Ribosome-binding factor A from Sulfurimonas sp. is a small bacterial protein of the family that helps the small ribosomal subunit mature. The binder was an antibody Fv, with its heavy chain (HC) and light chain (LC) each numbered sequentially.

Target sequence: MTEAQIKLKRTESVLLELVPKALGQMNDKRLHELDILEVKCSRGKSDAKVYINPHQLKEQEKRDYLKLLRKARPIVETFCLKDQGWYRCPTFTFEFDEQLEKSKNIDDLFSKIAKRNKDEEEA

Starting Fv, heavy chain then light chain: VH: QVQLVQSGGGLVQPGGSLRVSCAASGFTLADSDMDWVRQAPGKGFEWVGRSTYLAGTVTTEYAASVRGRFTISRHTSEDLLYLELNTVKTEDTAVYFCAREEVIEDEDGHLFLLLLIWGQGTMVTVSS VL: DIQMTQSPSSVSASVGDRVIITCRASQGIEEGVAWYQQKPGRAPRLLIYDASNLLSGVPSRFSGRGSGTEFTLTINSLQPEDFATYYCQQLYSSPTTFGGGTKVEIK

A model of the two together, with the target as the first chain:
Amino acid sequence: MTEAQIKLKRTESVLLELVPKALGQMNDKRLHELDILEVKCSRGKSDAKVYINPHQLKEQEKRDYLKLLRKARPIVETFCLKDQGWYRCPTFTFEFDEQLEKSKNIDDLFSKIAKRNKDEEEA
Amino acid sequence: QVQLVQSGGGLVQPGGSLRVSCAASGFTLADSDMDWVRQAPGKGFEWVGRSTYLAGTVTTEYAASVRGRFTISRHTSEDLLYLELNTVKTEDTAVYFCAREEVIEDEDGHLFLLLLIWGQGTMVTVSS
Amino acid sequence: DIQMTQSPSSVSASVGDRVIITCRASQGIEEGVAWYQQKPGRAPRLLIYDASNLLSGVPSRFSGRGSGTEFTLTINSLQPEDFATYYCQQLYSSPTTFGGGTKVEIK
């Protein structure tokens, strides 16, 4: 791992601790419930993706949370700047972890198929 | 209307003490992050220290050249920031500026922490 | 600490001249440079941040360039109000540090 890669991973680790703290300081209690799974910074640390546990949220609920997070973004970034004394903070993009959600959907589909087959055999 | 008005300063002997003041106008000091920066006569600038407010906690940090000798404090009910200079040396002779940190957003949404609002400066002369 | 070396220490120029001021950092600092103008007896005024971003209200004859270790401030058509001392500042690493200044004087 290069020196640059090591520094990038350290930044990601720091942000993984700070983003939940920042959200927990906000007045809107809905932001306190979000489970931050991972932070991935771009090269040069200009951008960072923040991945959130979908927790079986429906699509409308995810859109509502993303709208709240877009409003909260500059406050969260400012918290990180001040906590670390950084001159610049990566710009955050908040996303629900689609890979976890896709895995859940496949499991649910197999469960529905198995149940339907059983019901048809009994009929 | 946002401004910083400084007072105090003057002549002090080596080993002595002096306090310089910075008054906030048009904004609330309690919510602000503030810096002290000095400029020796005919020289460039040297950062002295900062006072940060974050999540109910005030923290301070100092340049190595002044740590243990200088103290930054706030009188928030009066919107005053202080720099107390103790055990002063001739090397501390400078114009002392207070400045407010500002967060600026560029067109791409990137945030930057900058010193935008400065006081007029206060001269401190350390001489026998 | 990151040292900022500024050159020249002074320059004599006439109104209308193009003036170029250079700052060199002792290590790579990406674009983490700000530029200030200071007139005698006054506080510094921020002109440029992040190497090239012009602060609102600063005349467009001022421009900044650079990345890594070498940075420049350019004044493209010097005006009478531009005679002043100019300073660079690195914001990349604590403690923030400043160049020694470049005095722009009337020729």

The modelled site on the target joined helical residues, chiefly Arg73, Pro74, Glu77, Phe79, Lys82 and Asp83, to a loop running from Gly85 to Pro90. Lys7, Gln25, Lys45 and Ser46 lay at its edges. It therefore offered greasy and aromatic surface (Phe79, Leu81, Tyr87) among several basic side chains (Arg73, Lys82, Arg88). In the starting design, HC Asp33 paired with target Lys82, HC Glu105 with Arg73 and LC Asp50 with Arg88, while HC Leu54 and the tip of CDR-H3 supplied nonpolar contacts. Structures and effects alike were computed, each effect by comparing a structure prediction model's scores for the interfaces, and nothing was measured.

The first mutant carried the substitution E31P in CDR-L1 of the LC. It was far inferior by the score, and the starting design remained the parent sequence. LC Glu31 had only grazed target Tyr87, and the model found no reliable placement for the mutant, so the contacts do not explain so large a loss. Possibly the missing negative charge mattered, since basic Arg88 lies on this side of the site.

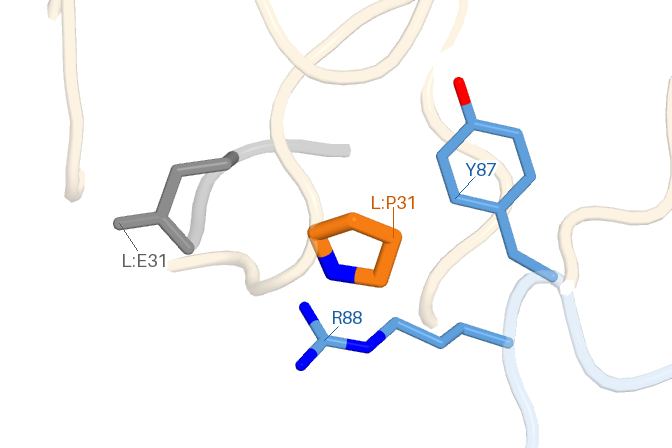
LC E31P beside target Tyr87 and Arg88, with the old side chain in gray, the new one in orange and the target in blue. Here and below, any dashes link polar atoms that lie close in one sampled model; only those that persist from model to model count as bonds in the text.

The next substitution was L113M, in CDR-H3 of the HC. The modelled interface improved greatly, and this mutant became the parent sequence. HC Leu113 had lain against target Tyr87 and shared a backbone-to-backbone hydrogen bond with it. Met113 kept both contacts and also touched Leu81. The longer, flexible nonpolar side chain probably filled this greasy patch better.

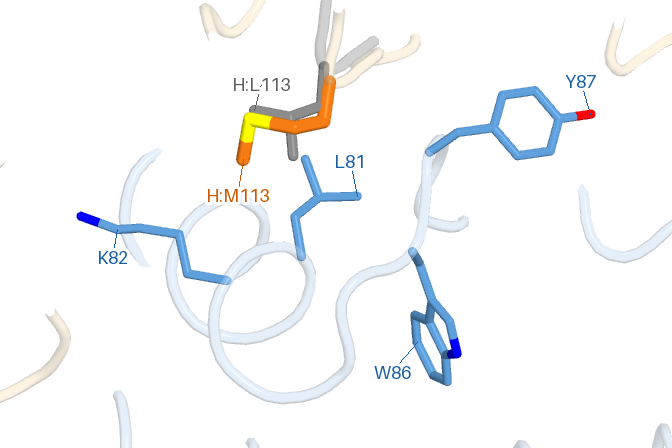
HC L113M near target Leu81, Lys82, Trp86 and Tyr87.

Three substitutions were then combined: A55V in CDR-H2 and M113L in CDR-H3 of the HC, and L91V in CDR-L3 of the LC. The mutant was strongly disfavored by the calculation, and the parent sequence stood. No dependable pose emerged to show what became of the contacts with Gln25, Leu81 and Tyr87. M113L simply reversed the previous gain, so it probably accounts for much of the loss; the shares of the two valines are unknown.

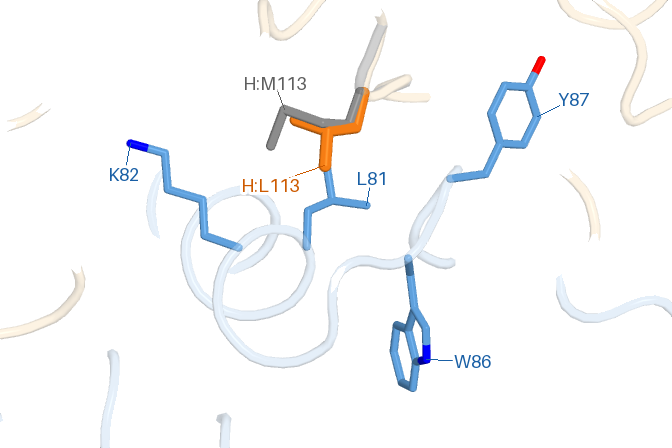
HC M113L near target Leu81, Lys82, Trp86 and Tyr87.

In CDR-L1 of the LC, E30V replaced an acid with a nonpolar side chain. It was predicted to be harmful, plainly though not drastically, and was dropped. Neither Glu30 nor Val30 held a lasting contact with the target, so the contacts offer no explanation. Loss of negative charge is one possibility.

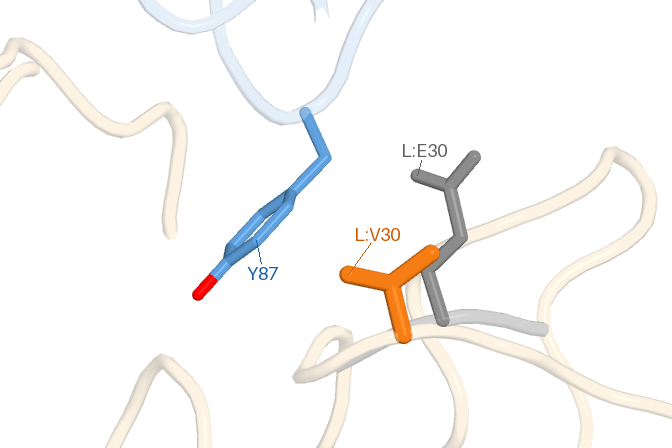
LC E30V, with target Tyr87 the nearest residue drawn.

Y53H, in CDR-H2 of the HC, exchanged one aromatic side chain for a smaller, more polar one. It was predicted to be harmless, with no real change in score, and the parent sequence was kept. Residue 53 bonded to target Lys82 through its own backbone, and His53 preserved that hydrogen bond, which may be why the swap was tolerated. Elsewhere, LC Tyr92 came to rest against Lys7.

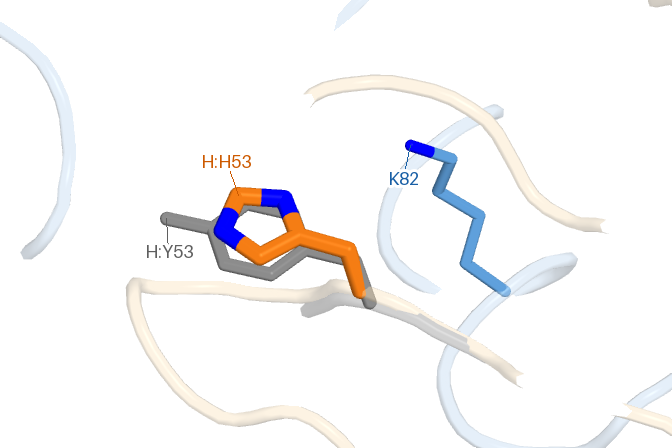
HC Y53H beside target Lys82.

Position 113 of the HC was revisited with M113V. By the score this mutant was inferior, and Met113 stayed. Val113 still touched target Leu81 and Tyr87 and kept the backbone hydrogen bond to Tyr87, so the list of contacts alone does not account for the loss. The shorter side chain probably filled the space less well. Nearby, HC Leu111 shifted its packing from Pro74 to Leu81.

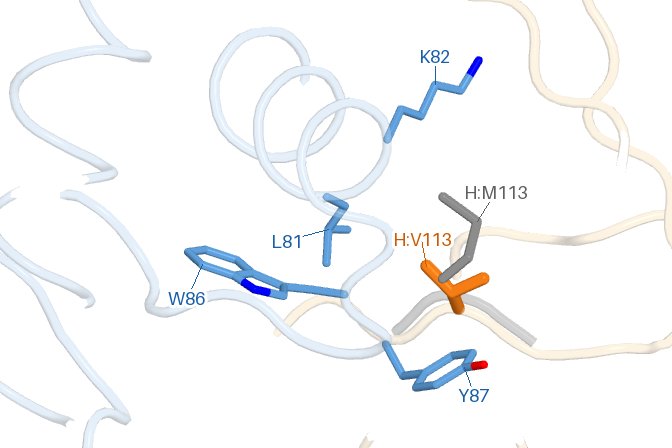
HC M113V near target Leu81, Lys82, Trp86 and Tyr87.

E30D, in CDR-L1 of the LC, kept the acid but shortened it. The calculation found it neutral, and the parent sequence did not change. Asp30 formed a salt bridge with target Arg88 that Glu30 had lacked, yet the score hardly moved. Perhaps Arg88, already paired with LC Asp50, had little to gain from a second acid.

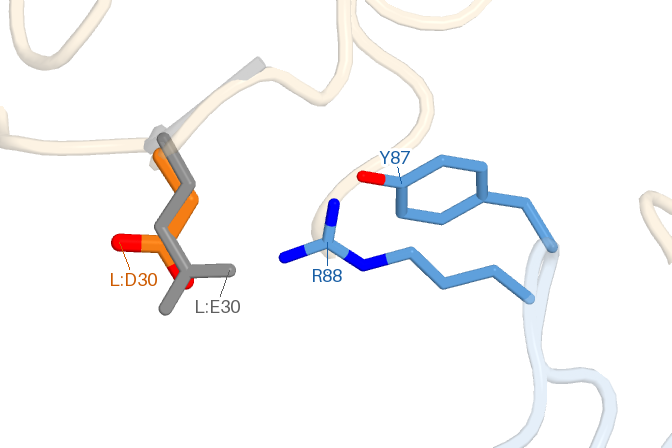
LC E30D near target Tyr87 and Arg88.

Another mutant joined Y53H in CDR-H2 and H110R in CDR-H3 of the HC to E30D in CDR-L1 of the LC. The modelled interaction got stronger, and all three substitutions were carried into the new parent sequence. His53 and Asp30 made the same contacts as before. HC His110 had touched target Ser46 and bonded to its backbone; Arg110 instead bonded to the backbones of Lys45 and Cys89 and lay against Ser46 and Arg88, despite the like charge of Arg88. HC Leu111 also gained a backbone-to-backbone hydrogen bond with Cys89. Since the other two had been neutral alone, H110R is the likelier source of the gain, but it was never tested by itself.

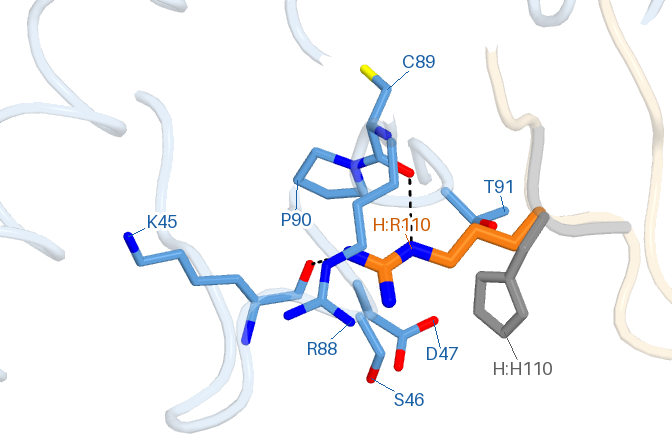
HC H110R among target Lys45, Ser46, Asp47, Arg88, Cys89, Pro90 and Thr91.

D31T removed a negative charge from CDR-H1 of the HC. The score stayed level, and the parent sequence was retained. Both Asp31 and Thr31 only skimmed target Lys82, so little was probably at stake here.

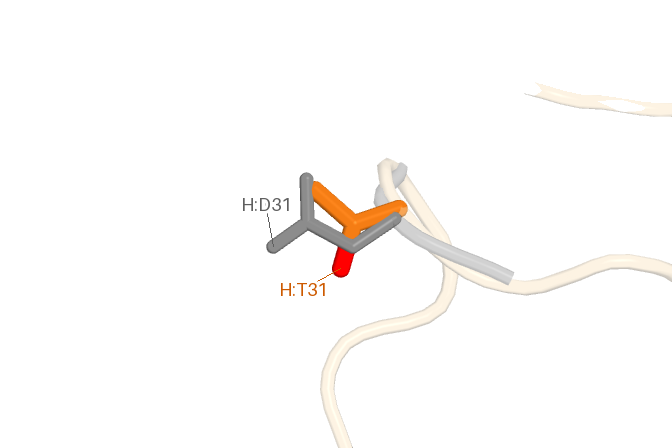
HC D31T, with no target residue close enough to be drawn.

Three HC substitutions came next: L54G in CDR-H2, with D108V and L111F in CDR-H3. The modelled interface deteriorated severely, and the mutant was set aside. In the parent sequence, Leu54 covered target Phe79, Lys82 and Asp83, Leu111 lay on Pro74, and Asp108 had no steady contact. The mutant's pose was too uncertain to read. Glycine has no side chain to cover Phe79, a plausible cause, but the three effects cannot be separated.

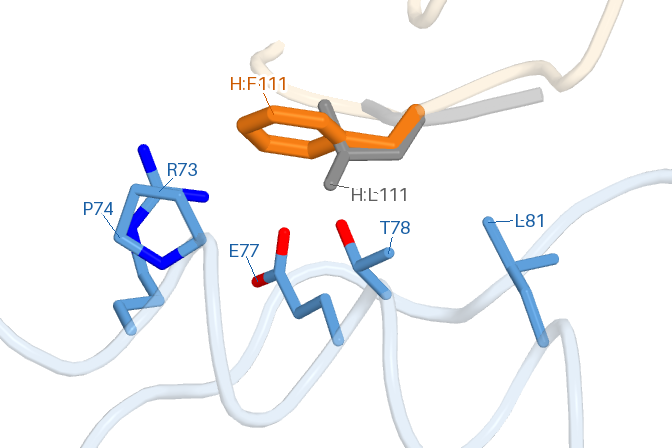
HC L111F near target Arg73, Pro74, Glu77, Thr78 and Leu81.

L111K and F112V in CDR-H3 of the HC were paired with Y92H in CDR-L3 of the LC. This mutant was far inferior by the score, and the parent sequence remained. Lys111 kept its contact with target Pro74 and added Glu77, but Val112 touched only Arg88 where Phe112 had also covered Tyr87, and His92 lost the hydrogen bond from Tyr92 to Lys7. The smaller, non-aromatic Val112 may have contributed, though no single substitution can be blamed.

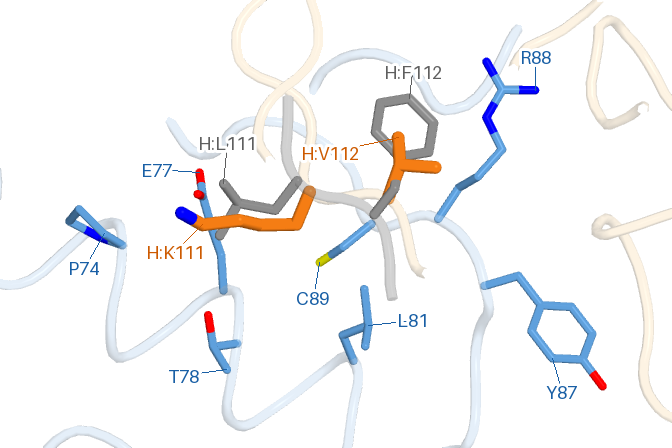
HC L111K and F112V near target Pro74, Glu77, Thr78, Leu81, Tyr87, Arg88 and Cys89.

Larger side chains were combined in the HC: T52V in CDR-H2, with V103L and F112W in CDR-H3. The combination was predicted to be very harmful and was not adopted. Val52 and Leu103 gained packing on target Lys82 and Thr78, but Trp112 lost Tyr87, and Arg110 lost its contacts with Lys45, Ser46 and Cys89. The bulk of tryptophan may have disturbed this crowded loop, though the responsible substitution is not isolated.

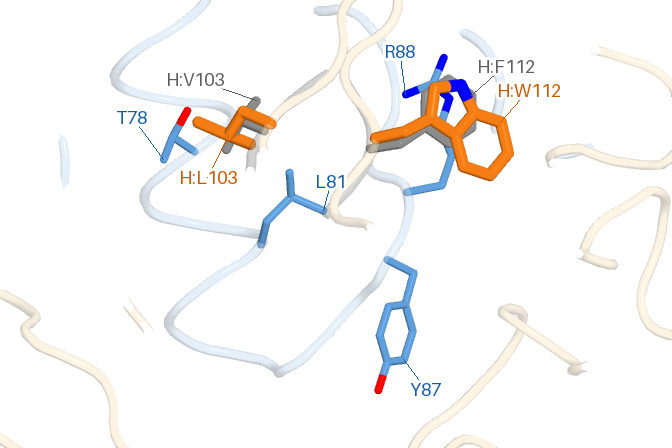
HC F112W and V103L near target Thr78, Leu81, Tyr87 and Arg88.

D31S in CDR-H1 and E105D in CDR-H3 of the HC were joined by Y92W in CDR-L3 of the LC. The modelled interaction got weaker, and the parent sequence was kept. Ser31 still skimmed target Lys82. Asp105 lost the salt bridge between Glu105 and Arg73, perhaps because its side chain is shorter, and Trp92 exchanged a hydrogen bond to Lys7 for packing on Tyr87. How the loss divides among them is unknown.

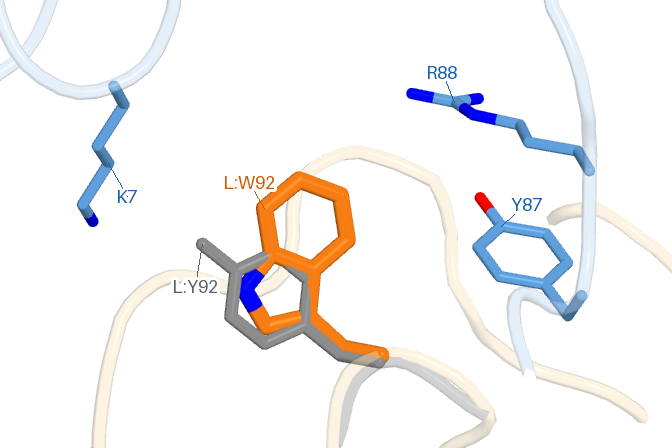
LC Y92W near target Lys7, Tyr87 and Arg88.

Three tryptophans were introduced together: E105W in CDR-H3 of the HC, and G32W in CDR-L1 and D50W in CDR-L2 of the LC. The calculation strongly disfavored them, leaving the parent sequence in place. Glu105 had paired with target Arg73 and Asp50 with Arg88, while Gly32 had bonded to Tyr87 through its backbone. The new pose was unreliable, but removing two acids that faced basic residues is a likely part of the cause.

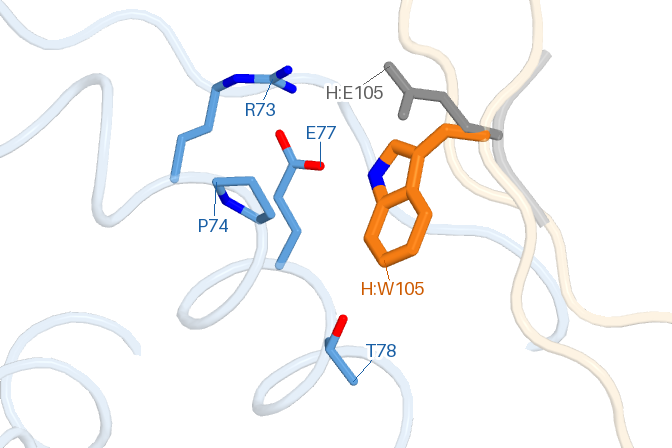
HC E105W near target Arg73, Pro74, Glu77 and Thr78.

D50L, in CDR-L2 of the LC, was tested alone. It was predicted to be severely harmful, and Asp50 was retained. That acid had formed a hydrogen bond to target Tyr87 and a salt bridge with Arg88. No trustworthy pose was obtained for the mutant, but uncharged leucine can replace neither contact.

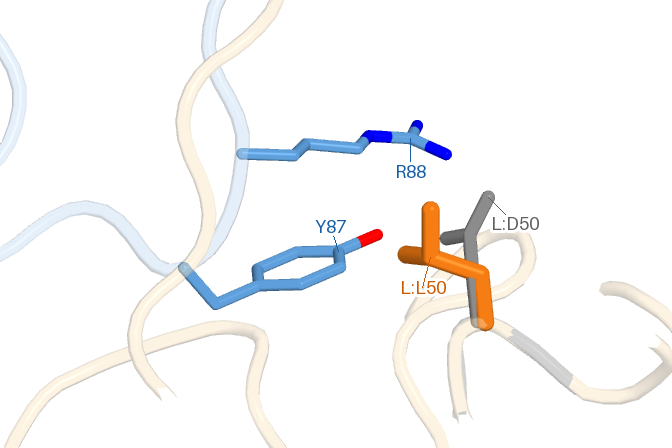
LC D50L near target Tyr87 and Arg88, with the mutant laid onto the earlier design's pose.

D31E in CDR-H1 and L54F in CDR-H2 of the HC were combined with D30W in CDR-L1 of the LC. The modelled interface worsened greatly, and the parent sequence was unchanged. Leu54 had covered target Phe79, Lys82 and Asp83, and Asp30 had paired with Arg88; the mutant's own contacts could not be placed with confidence. Tryptophan cannot supply the lost charge, but Phe54 may be equally responsible.

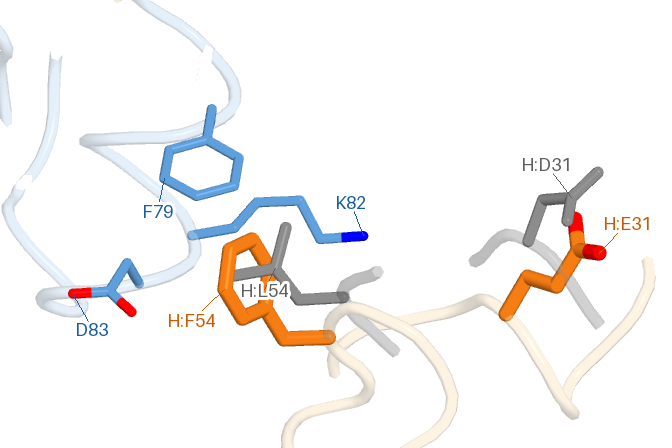
HC L54F and D31E near target Phe79, Lys82 and Asp83.

L54K put a charged side chain at the same CDR-H2 position of the HC. On its own it was far inferior by the score, and Leu54 was kept. Lys54 touched only target Asp83, giving up Phe79 and Lys82. HC His53 and Gly109 also lost their backbone hydrogen bonds to Lys82 and Arg73, and Leu111 its packing on Pro74. A positive charge probably suits this greasy, partly basic patch poorly.

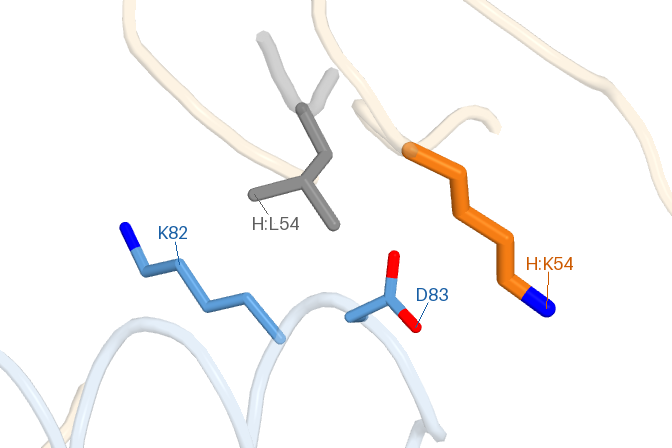
HC L54K near target Lys82 and Asp83, with the parent binder laid onto the new pose.

The overall best was thus the parent sequence carrying Y53H, H110R and L113M in the HC and E30D in the LC. It was predicted to be far superior to the starting design, with a confidently modelled interface.

Final Fv, heavy chain then light chain: VH: QVQLVQSGGGLVQPGGSLRVSCAASGFTLADSDMDWVRQAPGKGFEWVGRSTHLAGTVTTEYAASVRGRFTISRHTSEDLLYLELNTVKTEDTAVYFCAREEVIEDEDGRLFMLLLIWGQGTMVTVSS VL: DIQMTQSPSSVSASVGDRVIITCRASQGIDEGVAWYQQKPGRAPRLLIYDASNLLSGVPSRFSGRGSGTEFTLTINSLQPEDFATYYCQQLYSSPTTFGGGTKVEIK

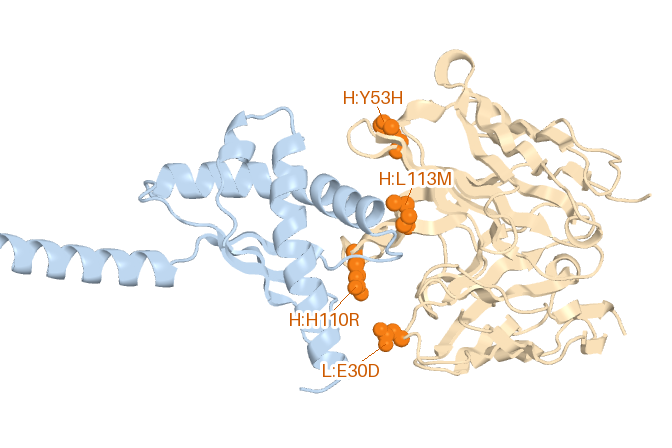
The whole final complex, with the target in pale blue, the binder in pale orange and the side chains that differ from the start as orange spheres.

For this target, the predictions favor acids facing its basic residues and well-fitted nonpolar side chains over its greasy ones. The clearest case for charge is LC Asp50, opposite Arg88 and Tyr87: leucine there was very costly. LC position 30 accepted either acid but not valine, and LC Glu31 should not become proline. HC Glu105, opposite Arg73, is probably best left alone, though its replacements were tested only in company.

Among nonpolar positions, HC 113 favors methionine over leucine or valine against Leu81 and Tyr87. HC Leu54 suits Phe79 and Lys82, and lysine there is to be avoided; glycine and phenylalanine appeared only in failing combinations. The same doubt applies to changes at HC Leu111 and Phe112, where keeping the parent residues is the cautious choice. Arginine at HC 110 is promising for the backbones of Lys45 and Cys89, but unproven alone. HC positions 31 and 53 look more forgiving, having tolerated threonine and histidine respectively. New contacts did not guarantee a better score, so a substitution is best judged by what it disturbs as well as by what it adds.